The target was the FAD-binding domain of maize nitrate reductase [NADH] 1, with the sequence: REKIHCRLVGKKELSRDVRLFRFSLPSPDQVLGLPIGKHIFVCASIEGKLCMRAYTPTSMVDEIGHFDLLVKVYFKNEHPKFPNGGLMTQYLDSLPVGSYIDVKGPLGHVEYT

Its site, a face of β-strands and adjoining loops, was paired with an antibody Fv that began as: VH: QVQLVQSGAEVKKPGASVKVSCKGSGYTNFAQLIHWVRQAPGQRLEWIGEIYTLLAITKYNQKFKGRVTLTVDISASTAYMELSSLRSEDTAVYYCAREYLYMGLAWFDIWGQGTLVTVSS VL: DVVMTQSPLSLPVTPGEPASISCRSSQSLVNSQGNILLNWYLQKPGQSPQLLIYGATNRFSGVPDRFSGSGSGTDFTLKISRVEAEDVGVYYCMQTLQNPWTFGQGTKVEIK

Predicted starting complex, target first:
């Protein structure tokens, strides 16, 4: 499956641990083509290891050229049972605006309106 | 095209409450950052608070904490602002506005038409 | 709260002449990533505010090129190179660096 490179174009702190991330698709005319209720995989190399996590985008059907992720960040040392927290969520929270992520299906291709 | 359409003008007495609606048209899934801003006659614009509609997560200007409540009805694509214990100083035009996020910046790209709230005895 | 101070508060202009509006903030509006969190709005008579400039210097889509923004840190300027009759109204600067988001007092531009 081919990866899609998506740019982080918006980041909003909704609460202490909840973030709204907006990612642009490679073309402003593209849509993600994801059926309602399905998810994408965000792929990253974190500390030298390949990590992949599923996320369900929000507002995707109302937005052309981008999609949003709501992410709860699981910080280190906040719960004894999970001392390292959530690696992917912390990685996403660390990204400066303008950074890219890799995204995999189930994905549609570009649909022009 | 997306629009924000607000409820009509209201006249209230001191001590009452008012609830202003802000309906988003053109949305399939109402997942927006909606802000409320007011403008008293001849005065500057004043930020009241924000709501992320999908989760009903709110942030308030401390000036209004305890008197203002922001809510949403997702199925109706409508955000609400309720202001209680009204005073004559609350006479203003109340606006809802959508926050747009881009490259670390934020601005209001869509505004409602405004709702005049008059508080008089 | 970040205090936003505009000058002048009233600006009568002759059509075709330039106009300049100053906005000063009580603290730097540059965030840790170098973004300048200052916007300019125009409120025409009887209308809701409309965005003119974002990030201190960027014209919003559809805004005529006679509008330009400049400045960084605490001092900002909006210029209109040749004022037209449709430019009358009240101009506001706004900061989005921290809650509460705050506006300047407004500058009323009117034809003399």
């Amino acid at each position: 499956r081919e990866k899609i490179h998506c740019r982080l174009v918006g980041k909003k702190e909704l609460s202490r641990d909840v973030r709204l991330f907006r990612f642009s698709l490679p073309s402003p005319d593209q849509v993600l083509g994801l059926p309602i209720g399905k998810h994408i995989f965000v792929c990253a190399s974190i500390e030298g290891k390949l990590c992949m996590r599923a996320y369900t985008p929000t507002s995707m059907v109302d937005e052309i050229g981008h999609f949003d992720l709501l992410v709860k960040v699981y910080f280190k040392n906040e719960h004894p049972k999970f001392p390292n927290g959530g690696l992917m969520t912390q990685y996403l929270d660390s990204l400066p605006v303008g950074s890219y992520i890799d995204v995999k299906g189930p994905l549609g291709h570009v649909e022009y309106t | 095209q997306v629009q924000l359409v607000q409820s009509g003008a209201e006249v209230k007495k001191p001590g009452a409450s008012v609830k202003v609606s802000c309906k988003g048209s053109g949305y399939t899934n109402f997942a927006q950052l909606i802000h409320w801003v007011r403008q008293a006659p001849g005065q500057r614009l004043e930020w009241i608070g924000e709501i992320y509609t999908l989760l009903a997560i709110t942030k308030y200007n401390q000036k209004f904490k305890g008197r203002v409540t922001l809510t949403v009805d997702i199925s109706a694509s409508t955000a609400y602002m309720e202001l209680s214990s009204l005073r004559s100083e609350d006479t203003a035009v109340y606006y809802c506005a959508r926050e747009y996020l881009y490259m670390g910046l934020a601005w209001f790209d869509i505004w409602g038409q405004g709702t005049l709230v008059t508080v008089s005895s | 709260d970040v205090v936003m101070t505009q000058s002048p508060l009233s600006l009568p202009v002759t059509p075709g002449e330039p106009a300049s509006i100053s906005c000063r903030s009580s603290q730097s509006l540059v965030n840790s990533q170098g973004n300048i969190l200052l916007n300019w709005y125009l409120q025409k008579p009887g209308q809701s505010p409309q965005l003119l400039i974002y990030g201190a210097t960027n014209r919003f889509s559809g805004v005529p090129d006679r509008f330009s923004g400049s400045g960084s840190g605490t001092d900002f300027t909006l210029k209109i190179s040749r004022v037209e009759a449709e430019d009358v109204g009240v101009y506001y600067c706004m900061q989005t660096l921290q809650n509460p988001w705050t506006f300047g007092q407004g500058t009323k531009v009117e034809i003399k």

Every structure and effect reported here comes from computational prediction rather than measurement. Residues are numbered sequentially along each chain, not by an antibody scheme.

The target's strands presented a hydrophobic patch (L14, L20, L70) beside basic K12 and R22, while a loop carried acidic D62 and E63. Initially, heavy-chain Y52, L55 and I57 covered the patch, and heavy-chain E50 and E99 formed salt bridges with target K12. Each trial modified the working design, the best obtained so far.

In the first trial, heavy-chain T28R/K59W yielded a far looser predicted binder. T28 had hydrogen-bonded to target D62, and K59 to the backbone of target E13. Bulkier residues may have disrupted both bonds, but the mutant could not be placed reliably, leaving its contacts unknown.

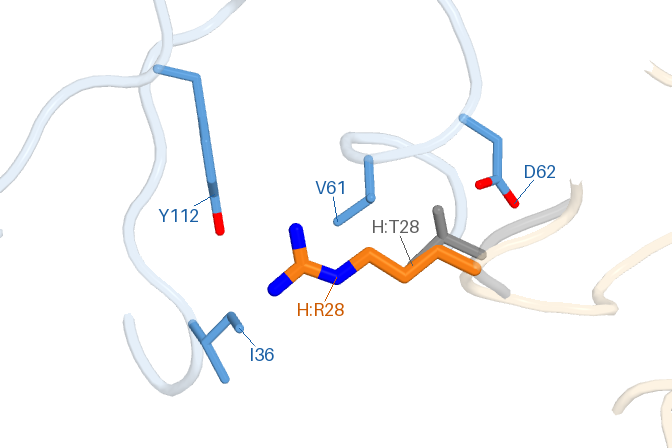
Heavy-chain T28R near target I36, V61, D62 and Y112, with the old side chain gray, the new orange and target residues blue. Only one of the repeated predictions is pictured each time, with dashes for its possible hydrogen bonds; the text follows the consensus of the predictions, so the two can differ.

With heavy-chain N29S/A31S/M103G, the target was expected to be held about equally tightly, and the starting design was retained. S29 preserved a backbone hydrogen bond to target D62, and position 31 stayed peripheral. G103 gave up methionine's packing against target R7, V9 and V97 but kept the backbone bond to V9, suggesting that the main chain mattered most there.

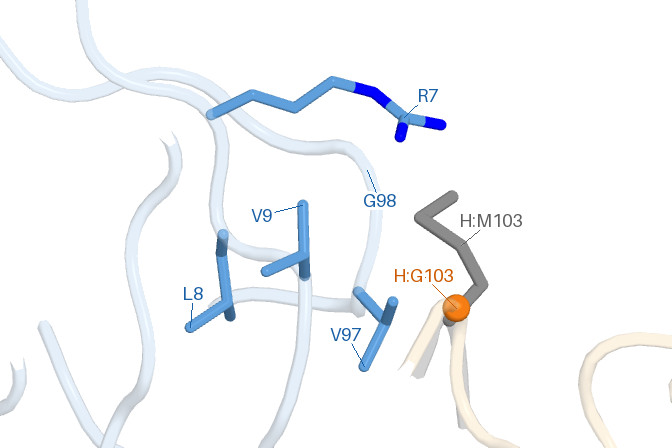
Heavy-chain M103G beside target R7, V9 and V97.

The predicted outcome of heavy-chain N29S/Y100W was an improvement, and both mutations were carried forward. Y100 had only grazed target R22, whereas the larger indole lay against R22, V61 and E63. Heavy-chain Y102 also gained contact with target V9. Since position 29 lost its bond to target D62, tryptophan was the likelier contributor, although it was not tested alone.

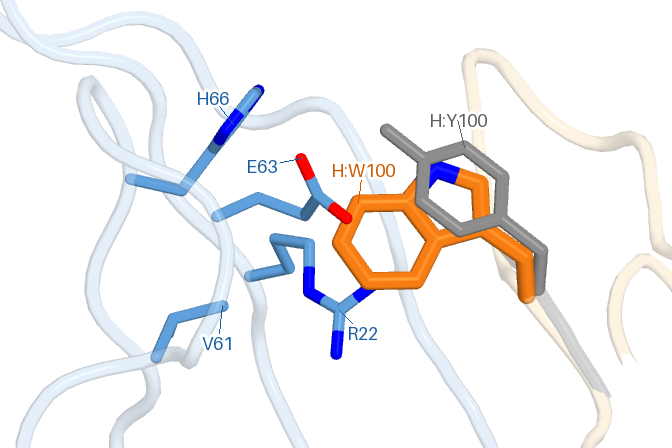
Heavy-chain Y100W beside target R22, V61, E63 and H66.

Heavy-chain S29N/L33Q/E50Q was evaluated next, and the prediction was strongly unfavorable. No dependable complex emerged. Position 29 simply reverted, but L33 had rested against target K12 and L20, and E50 had paired with K12. The glutamines plausibly removed hydrophobic cover and countercharge from that lysine together.

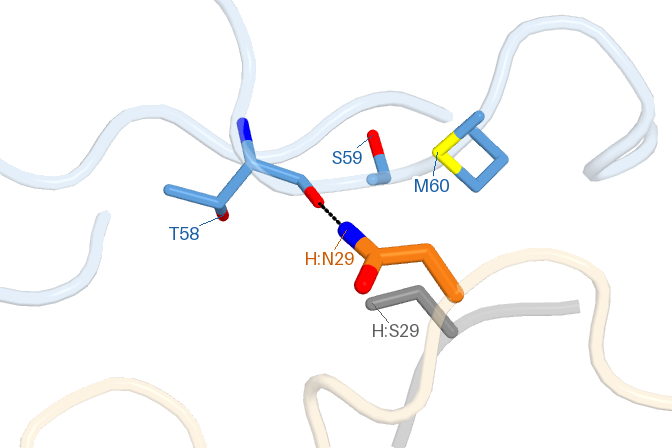
Heavy-chain S29N beside target T58, S59 and M60.

Against the working design, heavy-chain T58A with light-chain Q33D likely tied on predicted binding, and was not kept. Heavy-chain position 58 made no stable contact in either form. Light-chain Q33 had merely brushed target P96 and V97, so little was lost when aspartate disengaged.

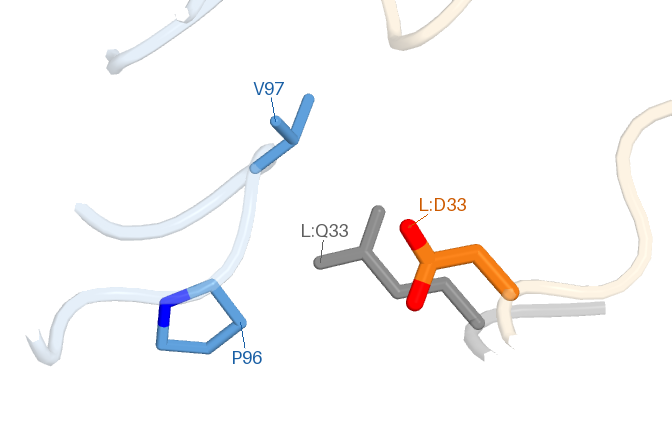
Light-chain Q33D beside target P96 and V97.

Heavy-chain E50I/Y52S/K59I yielded a much looser binder in the prediction, with no trustworthy placement. The mutations removed a countercharge for target K12, the ring covering target L14, L20 and L70, and the hydrogen-bond donor to target E13. Their individual costs could not be separated.

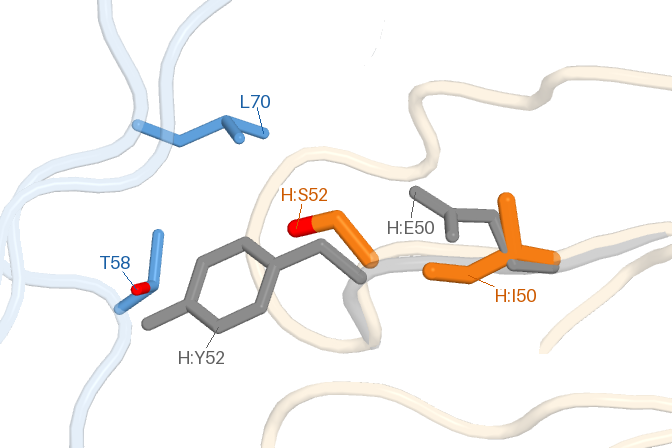
Heavy-chain E50I/Y52S near target T58 and L70, with the old binder superimposed on the new pose.

Had heavy-chain Y27Q/S29H and light-chain W101Q been adopted, the target would have been held more weakly, according to the prediction. Q27 gained a hydrogen bond to target D62, but H29 and light-chain Q101 lost their predecessors' marginal contacts, and heavy-chain W100 left target E63. The new bond apparently did not compensate.

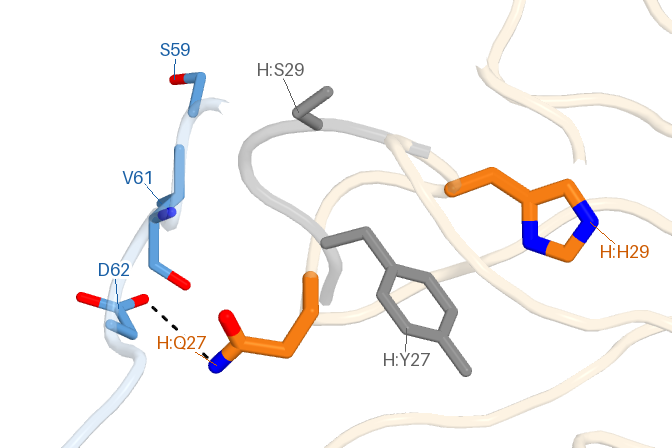
Heavy-chain Y27Q/S29H beside target S59, V61 and D62.

The computed outcome of heavy-chain K59Y/M103K was a large loss, and the binding geometry became uncertain. Tyrosine removed the amine that had bonded to target E13. Lysine introduced positive charge where methionine had lain against target R7, V9 and V97, probably a poor match for that basic and hydrophobic surface.

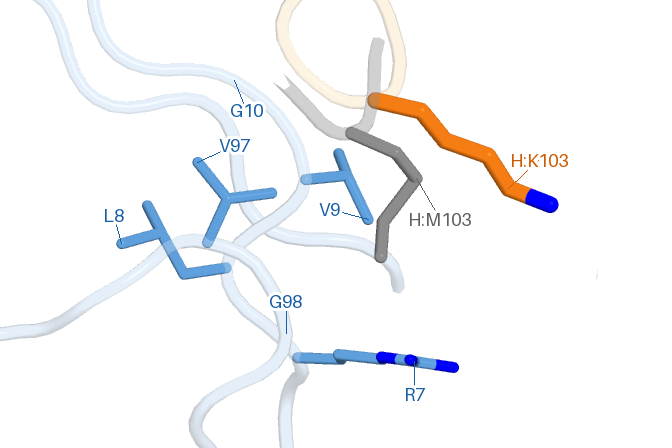
Heavy-chain M103K near target R7, V9 and V97.

For heavy-chain Q32K with light-chain W101D, the predicted effect on binding was strongly unfavorable. Previously uninvolved, position 32 formed salt bridges with target E63 and D68 but approached the like-charged R22. Light-chain position 101 lost its slight contact with target K12, and heavy-chain L54 and W100 lost packing. Repulsion or removal of the light-chain tryptophan may have outweighed the new ion pairs.

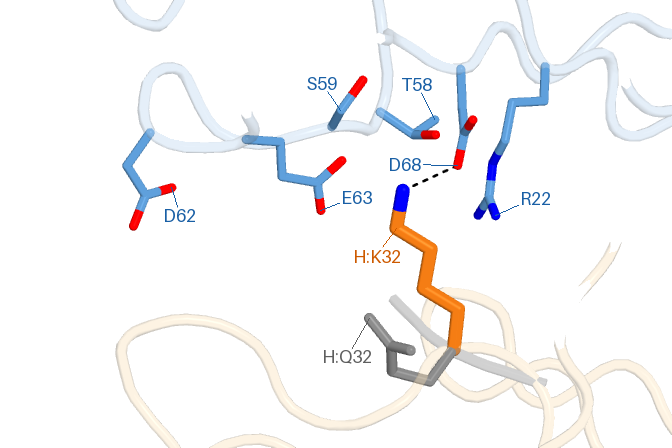
Heavy-chain Q32K beside target R22, E63 and D68.

Heavy-chain Y27M/K59H/L101W roughly tied with the working design on modelled binding, and was set aside. L101 had contacted target K12, whereas tryptophan spread across G10, K12, L20, R22 and D68. M27 remained marginal, H59 lacked the bond to target E13, and heavy-chain E50 lost its salt bridge. Broader packing may have balanced these polar losses.

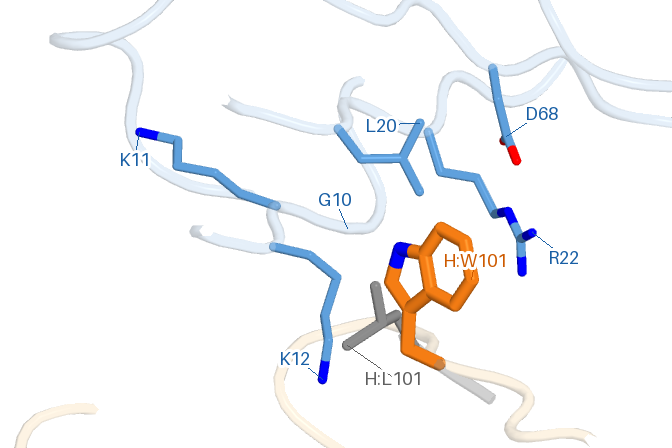
Heavy-chain L101W among target G10, K12, L20, R22 and D68.

Heavy-chain K59E/Y102L yielded a far looser predicted binder. Glutamate might have relieved the repulsion between K59 and target K12, but it found no stable partner and forfeited the bond to target E13. Leucine preserved tyrosine's contact with target V9, while heavy-chain W100 and L101 lost packing on target R22 and K12, respectively.

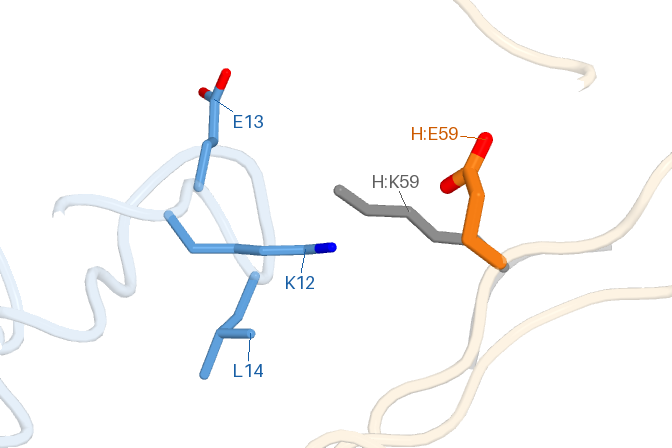
Heavy-chain K59E near target K12, E13 and L14.

With heavy-chain Y52F/Y102G/M103F, the target was expected to be held more tightly, and all three mutations were adopted. F52 covered the same leucines without a hydroxyl. G102 and F103 surrendered side-chain packing, but heavy-chain G104 joined F103 in backbone bonding to target V9, and light-chain Q33 engaged target P96 and V97. Glycine may have let the loop settle along the strand, although no mutation was isolated.

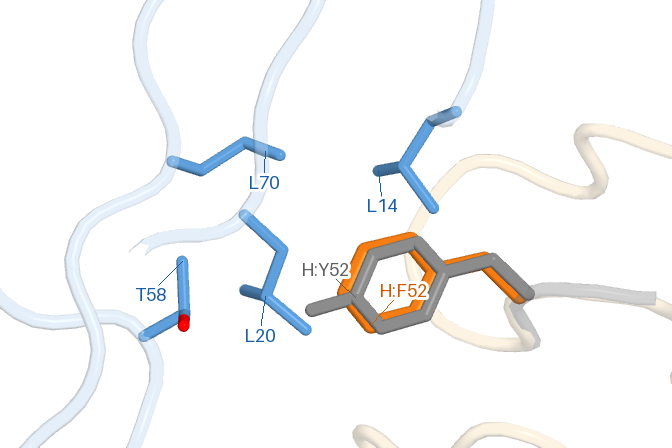
Heavy-chain Y52F beside target L14, L20, T58 and L70.

The predicted outcome of heavy-chain W100Y with light-chain Q33D was a loss. W100 had by then rested against target H66, whereas tyrosine scarcely reached target R22. D33 still contacted target P96 but could not donate glutamine's hydrogen bond to the V97 backbone.

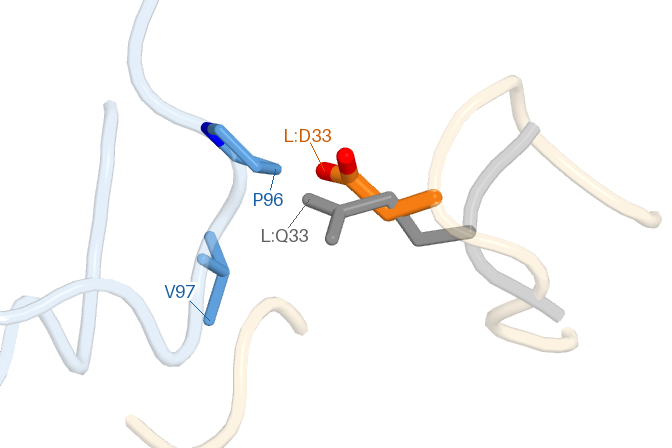
Light-chain Q33D beside target P96 and V97.

Heavy-chain A106S with light-chain Q33D was evaluated as slightly favorable for predicted binding, and both were kept. Position 106 made no lasting contact before or after, and D33 only skimmed target V97, so their contacts did not explain the gain. Heavy-chain W100 did regain target R22. The result pointed to W100Y as the likelier cause of the preceding loss.

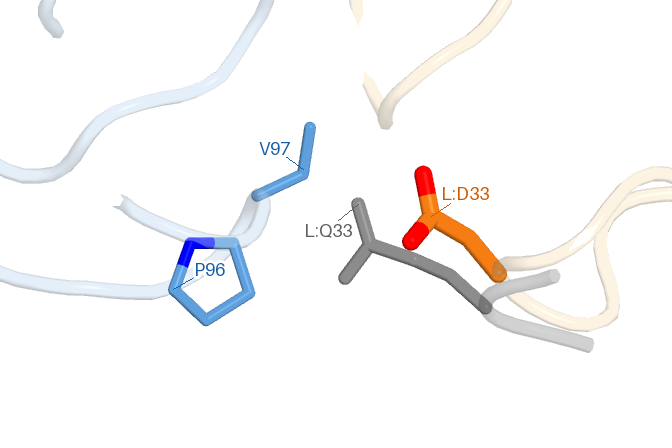
Light-chain Q33D near target P96 and V97.

Against the new working design, heavy-chain F52Y/W100F with light-chain D33Q likely tied on computed binding, and was not retained. Y52 covered the same leucines, F100 kept target H66 but lost R22, and Q33 recovered its bond to target V97. Small opposing effects may have cancelled.

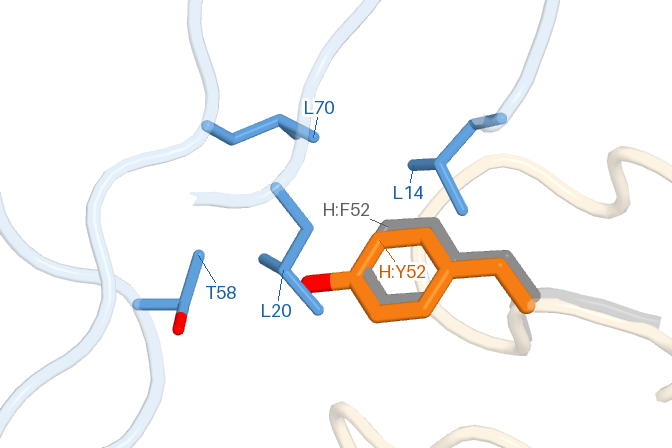
Heavy-chain F52Y beside target L14, L20, T58 and L70.

Heavy-chain S29M/A31S/L101D yielded a much looser modelled binder. Position 29 lost contact with target M60, while position 31 remained peripheral. D101 exchanged leucine's packing on target K12 and R22 for a salt bridge to R22, but lay near acidic target D68. The antibody shifted and heavy-chain E50 lost its salt bridge, possibly in response to that repulsion.

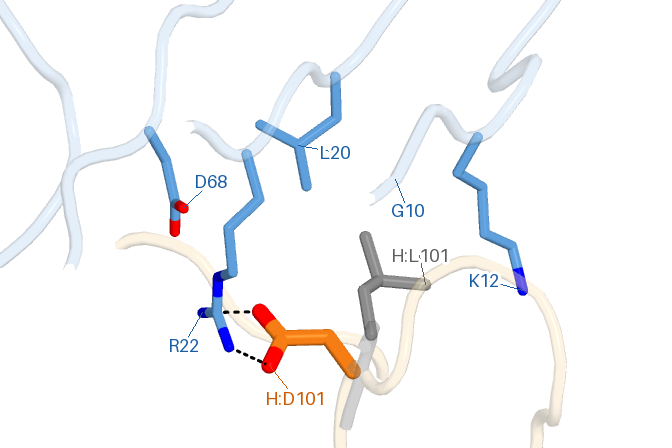
Heavy-chain L101D among target K12, L20, R22 and D68.

Had heavy-chain L101D/F103Q been adopted, the predicted hold on the target would have been far weaker. No reliable arrangement was obtained. Glutamine could in principle have preserved F103's backbone bond to target V9, so suspicion fell again on replacing leucine with aspartate.

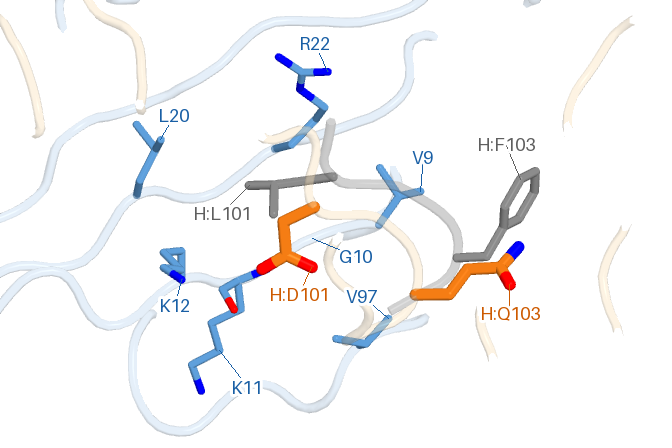
Heavy-chain L101D/F103Q near target V9, K12, R22 and V97.

The outcome of heavy-chain I57Y/L101Q was a loss in predicted engagement. Y57 extended its reach from target L14 to S15 and V18. Q101 contacted target G10 and bonded to the K11 backbone, but no longer covered K12 and R22. The aliphatic stems of those basic residues may prefer a nonpolar neighbor.

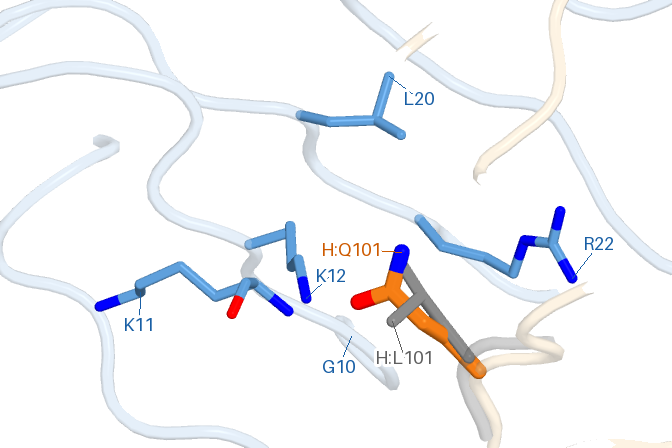
Heavy-chain L101Q among target G10, K11, K12 and R22.

When heavy-chain Y27H/F52W was evaluated, the prediction for binding was unfavorable. Position 27 remained barely in contact with target D62. W52 kept the leucine patch and added target T58, while heavy-chain W100 lost target R22. The larger ring may have disturbed the fit, though the contacts gave no clear explanation.

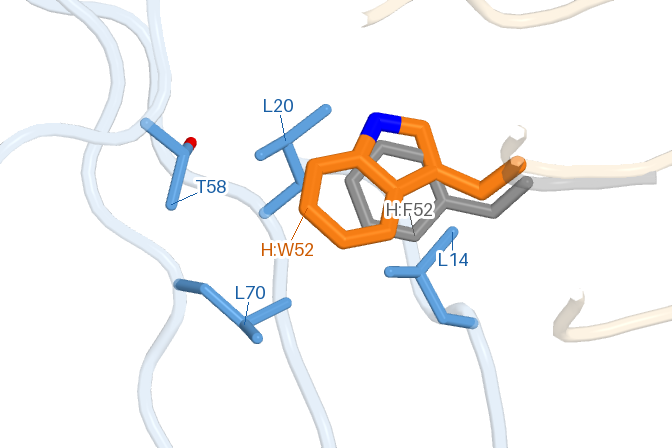
Heavy-chain F52W beside target L14, L20, T58 and L70.

The best design overall carried heavy-chain N29S/Y52F/Y100W/Y102G/M103F/A106S and light-chain Q33D. Its interface was modelled with confidence, and its predicted binding was far better than at the start. Its sequence was: VH: QVQLVQSGAEVKKPGASVKVSCKGSGYTSFAQLIHWVRQAPGQRLEWIGEIFTLLAITKYNQKFKGRVTLTVDISASTAYMELSSLRSEDTAVYYCAREWLGFGLSWFDIWGQGTLVTVSS VL: DVVMTQSPLSLPVTPGEPASISCRSSQSLVNSDGNILLNWYLQKPGQSPQLLIYGATNRFSGVPDRFSGSGSGTDFTLKISRVEAEDVGVYYCMQTLQNPWTFGQGTKVEIK

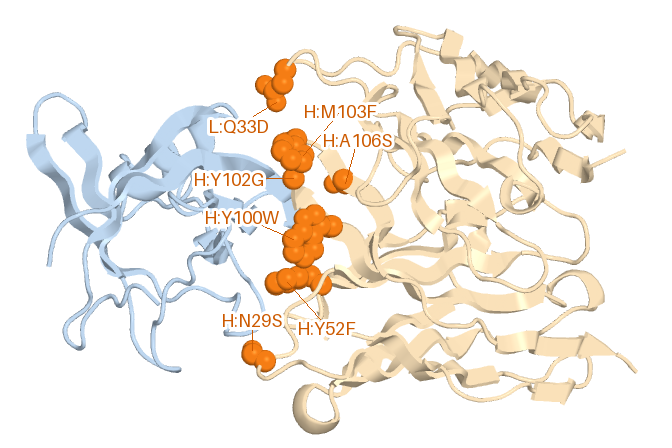
The final complex, with the target pale blue, the binder pale orange and side chains that differ from the start as orange spheres.

Taken together, the predictions favored an interface carried by the heavy chain. The target's leucine patch suited phenylalanine or tyrosine at heavy-chain position 52, flanked by aliphatic L55 and I57. Target K12 was enclosed by heavy-chain L33 and the acidic E50 and E99. Near target R22, the favored heavy-chain residues were a large aromatic at position 100, with tryptophan preferred to tyrosine, and a hydrophobic residue at 101. Target V9 was held through the backbone of heavy-chain positions 103 and 104, following a glycine at 102.

The predictions disfavored designs with aspartate or glutamine at heavy-chain position 101, serine or tryptophan at heavy-chain position 52, or replacements of heavy-chain E50 or light-chain W101, although each was tested only in combination. Heavy-chain K59 was best retained despite its proximity to target K12, since histidine was the only substitute not accompanied by a large loss. New salt bridges near target R22 and D68 were also best avoided, probably because a charge attracted to one of these residues was repelled by the other.